The starting design was a 125-residue nanobody directed at the SUMO-conjugating enzyme UBC9 from Pancrustacea, and modelling found no dependable way for it to sit on that target. All structures were computed, and every statement about binding was inferred from them without measurement.

Target sequence: MNWECAIPGKKGTPWEGGSYKLRMIFKDDYPSSPPKCKFEPPLFHPNVYPSGTVCLSLLDEDKDWRPAITIKQILLGIQDLLNEPNIKDPAQAEAYTIYCQNRLEYEKRVRAQARAMAATE

Starting nanobody: DVQLVESGGGLVNPGGSLRLSCAASGRTSSASIMGWFRQAPGKEREFVVAITGGGRTYDAVSLEGRFTISRDNAKNTVYLQINSLRPEDTAVYYCASLDIFIKEFYSRPSFYDYWGQGTLVTVSS

This is the structural model for those sequences.
């Protein structure tokens, strides 16, 4: 079961203006297991795998996932993650490295991405 | 928080037309999805139309294209044009907004974050 979502970047952040397309993939045992959440296309973000999969403890059955967590809570959590990277759980080398070493270049890349992913529909 | 205020409801003759407005204020966003719902006496609230931040529209097939949504982002206002009005269109019409779009649920009232108070449309019989 697949759901197509679009998460806007929060106002006042470098992500503002972008509409980030996300696919939620549910197993047959949902809500016992969390959905797999993938940005399509994959995002430049320290906690997004090259595949587009979101690395977030809220979405990990072995960590913070609970069956009572709602779809809205998941999507809000992912929206918050965009501007609050977790440096302890890097999922891609490019964004993580730039985030840690050159914050000005990181924000330039994020703003360029926001412009490229502006809502068209 | 977002506040939504509908206006433009009233009494109309069958076959007539009416334009409803929804003014948004507060922490509004041009990326929000705006929708119109209606509730006839004794019935459940039903989806009418929605418009995305990018301007794409979704409408209820059962309403046969008689309901058109448009959006003026400069005024933070959404409009509902209702044509060829019928007595069964008599209902309270509600404006709603949704910040995070879910394509499979744009027609589900429970997924909308903010709601207006409603405006009554009465079509004489």
């Amino acid at each position: 079961m697949n759901w197509e979502c679009a998460i806007p970047g929060k106002k006042g952040t470098p992500w503002e203006g972008g509409s980030y397309k996300l696919r939620m993939i549910f197993k047959d045992d949902y809500p016992s297991s969390p959905p797999k959440c993938k940005f399509e296309p994959p995002l430049f973000h320290p906690n997004v795998y090259p595949s587009g999969t979101v690395c977030l403890s809220l979405l990990d059955e072995d960590k913070d996932w609970r069956p009572a967590i709602t779809i809205k809570q998941i999507l809000l959590g992912i929206q918050d993650l965009l501007n609050e990277p977790n440096i302890k759980d890097p999922a891609q080398a490019e964004a993580y490295t730039i985030y840690c070493q050159n914050r000005l270049e990181y924000e330039k890349r994020v703003r360029a991405q926001a412009r490229a992913m502006a809502a068209t529909e | 928080d977002v506040q939504l205020v509908e206006s433009g409801g009233g009494l109309v003759n069958p076959g007539g037309s009416l334009r409803l407005s929804c003014a948004a204020s507060g922490r509004t966003s041009s990326a929000s999805i705006m929708g119109w719902f209606r509730q006839a006496p004794g019935k459940e609230r039903e989806f009418v139309v929605a418009i995305t931040g990018g301007g794409r529209t979704y409408d209820a097939v059962s309403l046969e294209g008689r309901f058109t949504i448009s959006r003026d982002n400069a005024k933070n206002t959404v409009y509902l044009q209702i044509n060829s009005l019928r007595p069964e269109d008599t209902a309270v019409y509600y404006c709603a907004s949704l910040d995070i779009f879910i394509k499979e649920f744009y027609s589900r009232p429970s997924f909308y974050d903010y709601w207006g108070q409603g405006t009554l449309v009465t079509v004489s019989s």

Residues are numbered sequentially along each chain, without an antibody numbering scheme. Each candidate mutated the reference, the best nanobody so far, and was compared with it.

T52->H/G54->V/D113->P was predicted to impair binding. Neither the reference nor the candidate had a reliable pose, so contacts could not explain the effect of these CDR2 and CDR3 mutations.

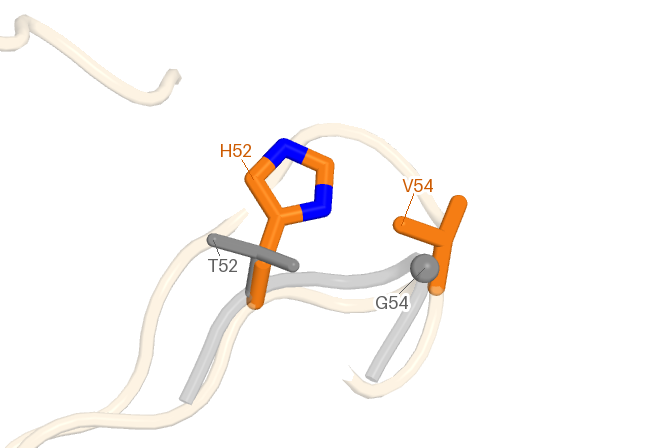
T52->H and G54->V, with the old binder laid onto the new pose, old side chains gray, new ones orange, and no target residue (otherwise blue) near enough to draw. Only one of the repeated predictions is pictured each time, with dashes for its possible hydrogen bonds; the text goes by what most predictions agree on, which may be fewer bonds.

E104->I left predicted binding about the same. Exchanging this CDR3 acid for a hydrophobic side chain did not settle the pose, and the mutation was not kept.

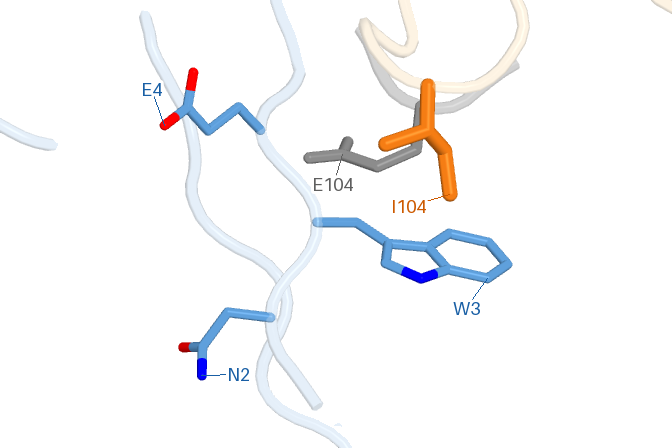
E104->I beside target N2, W3 and E4.

With R56->S, the modelled interface deteriorated. CDR2 lost a positive charge, but with both poses uncertain, no particular contact could be blamed.

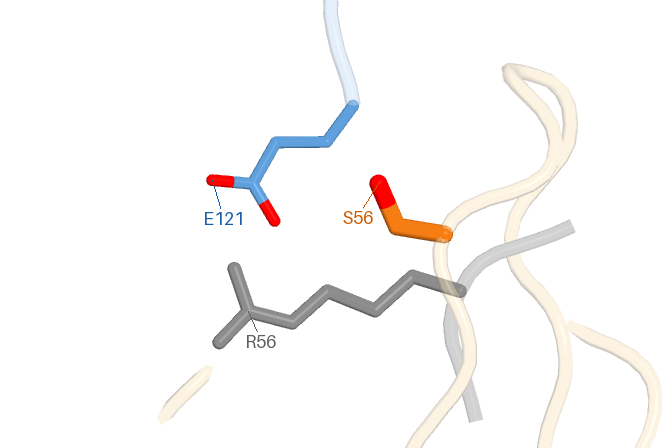
R56->S beside target E121.

F105->L was predicted to improve binding greatly, and became the reference. The nanobody now had a defined pose, with L105 of CDR3 resting against W3 in the target's N-terminal strand. Leucine stays hydrophobic while being smaller than phenylalanine, and may have fitted the tryptophan more easily.

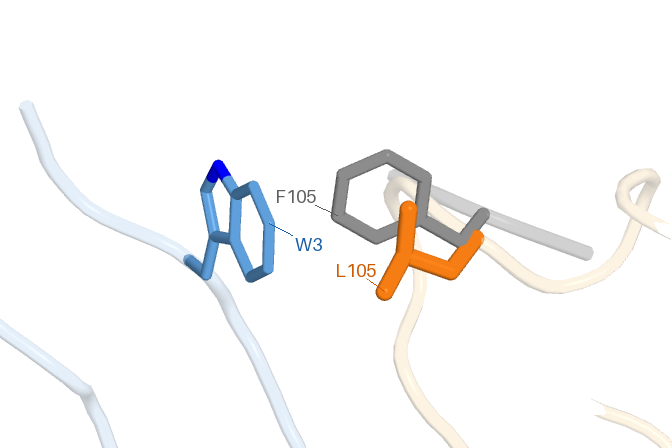
F105->L beside target W3.

The modelled interface deteriorated sharply with I100->L/E104->Y/Y112->D, all in CDR3. In the reference, I100 lay against target I7, L75 and L76, bridging the strand and a helix. E104 touched target W3 and hydrogen-bonded to the backbone of target E4, while Y112 grazed target K72. The candidate lost the defined pose, and no single mutation could be held responsible.

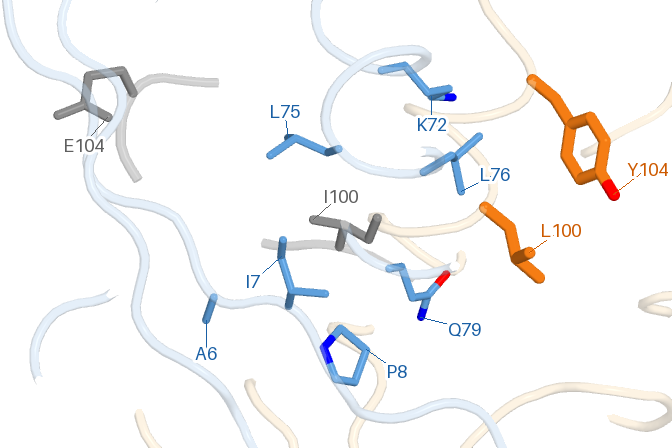
I100->L and E104->Y laid onto the earlier pose, near target I7, K72, L75 and L76.

I100->A was predicted to impair binding severely. This mutation alone left the pose uncertain. Alanine's methyl group was probably too short to cover the hydrophobic patch of target I7, L75 and L76 that isoleucine had occupied.

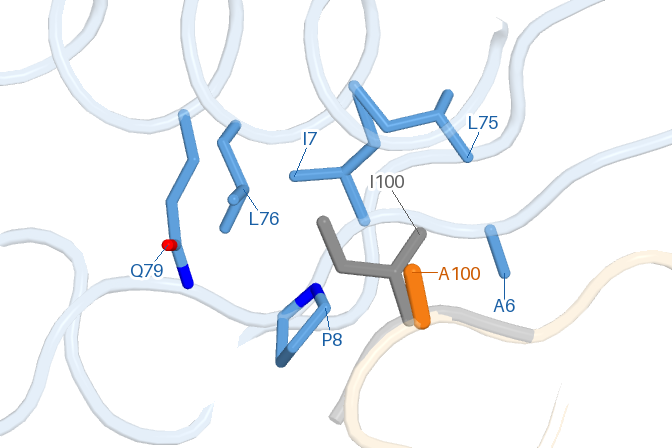
I100->A near target I7, L75 and L76.

F101->R/K103->H/E104->D also caused a large deterioration of the modelled interface, with no reliable pose. In the reference, F101 and K103 formed backbone hydrogen bonds with target A6 and E4, respectively, much as neighbouring strands pair in a sheet. K103 added a salt bridge to target E4, and E104 bonded to that residue's backbone. Histidine is shorter than lysine and mostly uncharged, aspartate has less reach than glutamate, and arginine puts charge in place of an aromatic ring. Any of these could have disturbed the pairing.

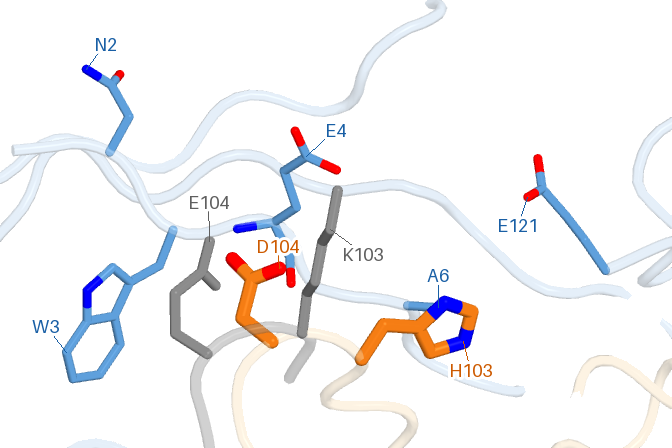
K103->H and E104->D laid onto the earlier pose, near target W3, E4 and A6.

L98->D was predicted to improve binding and was carried forward. The CDR3 leucine had no lasting target contact, whereas aspartate formed a salt bridge with K72 on the target helix. Binder I100 also gained contact with target K72, I102 with target W3, and T52 with target E121, although binder T28 lost a backbone hydrogen bond to target K11. Pairing the lysine's charge plausibly helped seat the whole loop.

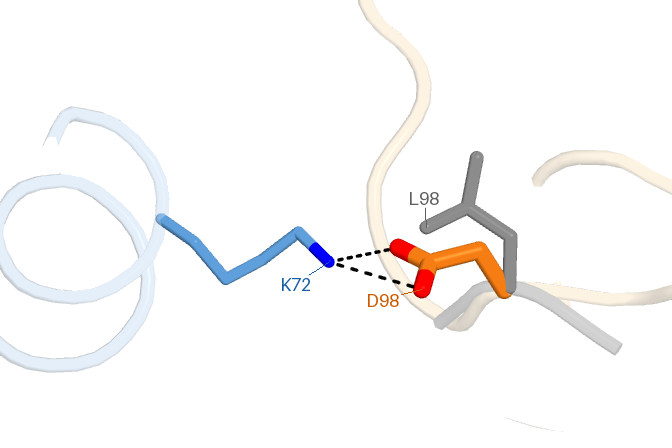
L98->D beside target K72.

Under G53->Y, the modelled interface deteriorated. The CDR2 glycine had brushed A119 in the target's C-terminal tail, while the tyrosine found no steady partner, so its added bulk brought no evident return in this model.

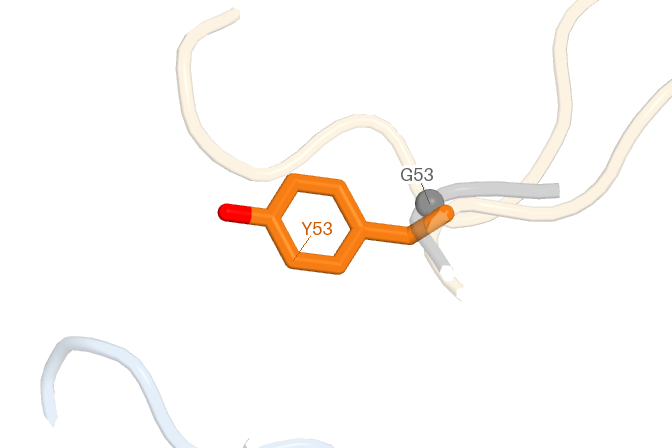
G53->Y, with no target residue near enough to draw.

S32->G/T52->W/F101->M was predicted to impair binding substantially. In CDR1, G32 lost the serine's light contact with target A6 and P8. In CDR2, W52 lay against target A6 and K21, giving up the threonine's packing and hydrogen bond with target E121. M101 preserved the contacts with target A6, and binder G54 gained a backbone bond to target E121, but binder I100 left target I7. The bulky tryptophan may have displaced neighbouring contacts, though its effect was not isolated.

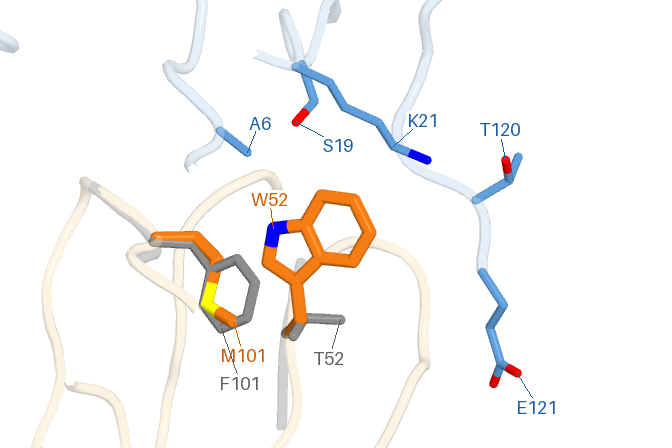
T52->W and F101->M near target A6, K21 and E121.

With G53->Y/Y106->R/F111->Y the modelled interface improved, and this candidate became the reference. This time Y53 lay against target A119. In CDR3, position 106 had no steady contact before or after, and Y111 retained the phenylalanine's packing and backbone hydrogen bond with target K72. Binder F101 gained contact with target C5, while binder T52 and R56 lost their packing against target E121. Since G53->Y alone had been unfavourable, the gain apparently depended on one or both accompanying mutations, in a way the contacts did not explain.

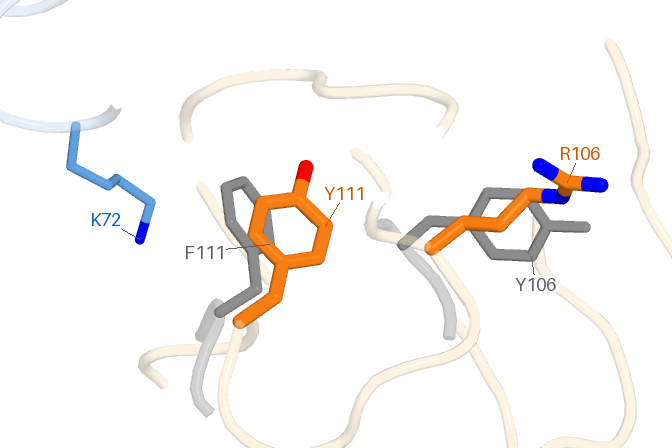
F111->Y and Y106->R, with target K72.

S30->G/E104->D/Y111->K was predicted to impair binding heavily, and the pose became uncertain. In the reference, S30 of CDR1 touched target G17 and hydrogen-bonded to the backbone of target G18. The candidate removed that hydroxyl, shortened the acid beside target W3 and E4, and placed a positive charge near target K72. Each was a plausible liability, but their effects could not be separated.

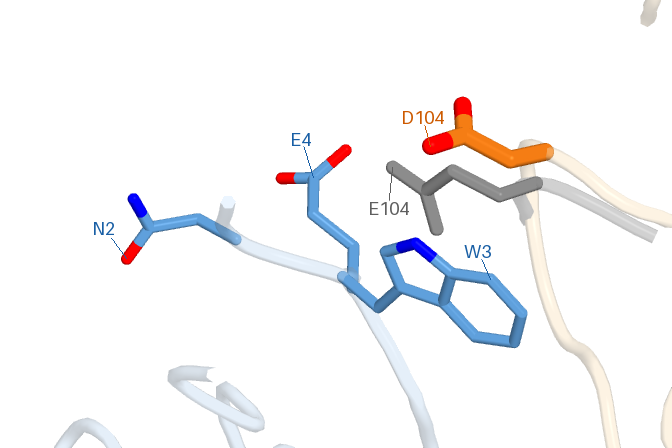
E104->D laid onto the earlier pose, beside target N2, W3 and E4.

The modelled interface deteriorated with S30->P. Proline made no lasting contact with the target loop at G17 and G18. It has neither a hydroxyl nor a backbone NH to donate, which probably accounted for the lost hydrogen bond.

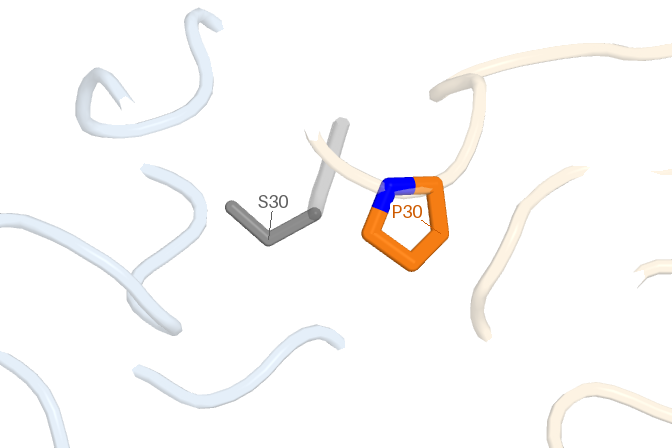
S30->P, with the old binder laid onto the new pose and no target residue near enough to draw.

For G54->Y/D98->L/I100->L, the prediction was a severe impairment of binding, with no dependable pose. The candidate enlarged a glycine that skimmed target A119 to E121, removed the salt bridge to target K72, and changed the branching of the side chain on target K72, L75 and L76. Reversing the favourable L98->D probably contributed, but need not have been the whole cause.

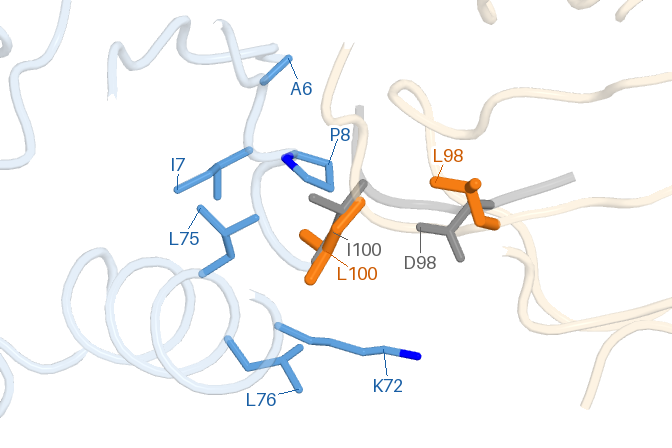
D98->L and I100->L near target K72, L75 and L76.

D98->N was predicted to impair binding. Asparagine is close to aspartate in size but neutral, and it made no steady target contact. The salt bridge to target K72 disappeared, as did binder Y111's packing and hydrogen bond there. This suggested that the charge at position 98 helped hold the lysine for its other partners.

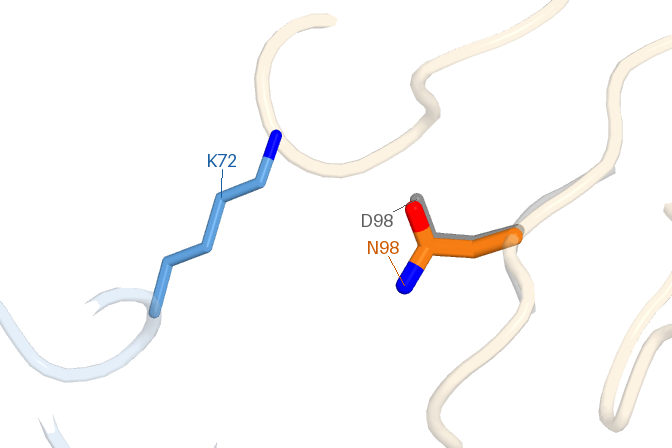
D98->N beside target K72.

D98->S/F101->L/Y111->T made the modelled interface deteriorate markedly. L101 kept the packing and backbone bond with target A6 but lost target C5. S98 formed no salt bridge, and T111 only grazed target K72. Weakening two contacts to the same lysine was a likely cost, although the mutations were not tested individually.

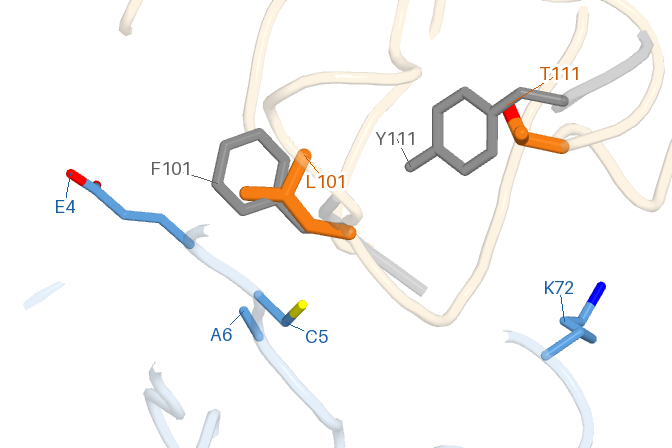
F101->L and Y111->T near target C5, A6 and K72.

G54->Q was predicted to impair binding greatly. Where glycine had lightly touched target A119, T120 and E121, glutamine pressed against A119, the pose shifted, and binder F101 lost target C5. This CDR2 position probably needed glycine's small size or backbone freedom, consistent with the unfavourable candidates carrying valine or tyrosine there.

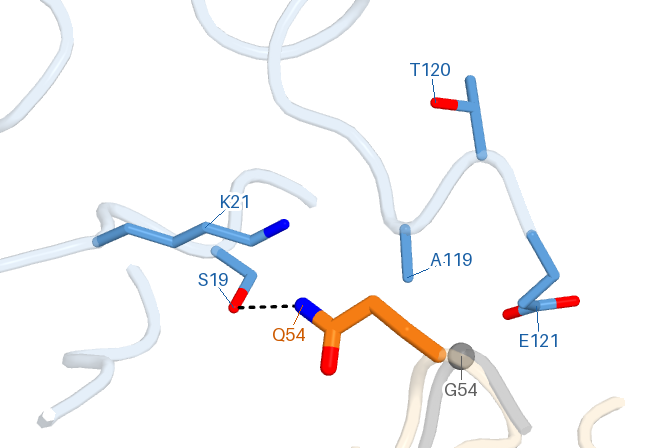
G54->Q near target A119, T120 and E121.

The best design overall carried G53->Y/L98->D/F105->L/Y106->R/F111->Y. It had a confidently modelled interface and was predicted to bind far better than the start.

Final nanobody: DVQLVESGGGLVNPGGSLRLSCAASGRTSSASIMGWFRQAPGKEREFVVAITYGGRTYDAVSLEGRFTISRDNAKNTVYLQINSLRPEDTAVYYCASDDIFIKELRSRPSYYDYWGQGTLVTVSS

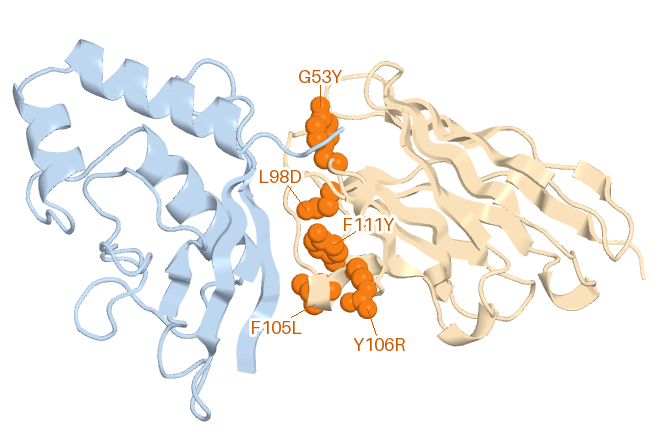
The final complex, with the target pale blue, the binder pale orange and the side chains that differ from the start as orange spheres.

The predictions favoured a CDR3 that paired with the target's W3 to A6 strand while covering the adjacent helix. Binder F101 and K103 supplied the backbone pairing, with K103 and E104 adding side-chain interactions at target E4. Hydrophobic I100 and I102 covered target L75 and neighbouring residues, and leucine was preferred to phenylalanine at binder position 105, against target W3. Target K72 was best met by an acid at binder position 98, supported by an aromatic residue at 111 and a second salt bridge from D113. At the edge, CDR1 contributed S29 and A31 against target P8, a hydrogen bond from S30 to target G18, and a salt bridge from R27 to target E16.

The clearest binder changes to avoid were truncating I100, neutralising D98, placing proline at 30 and enlarging G54. Tyrosine at 53 was favoured only together with the mutations at 106 and 111.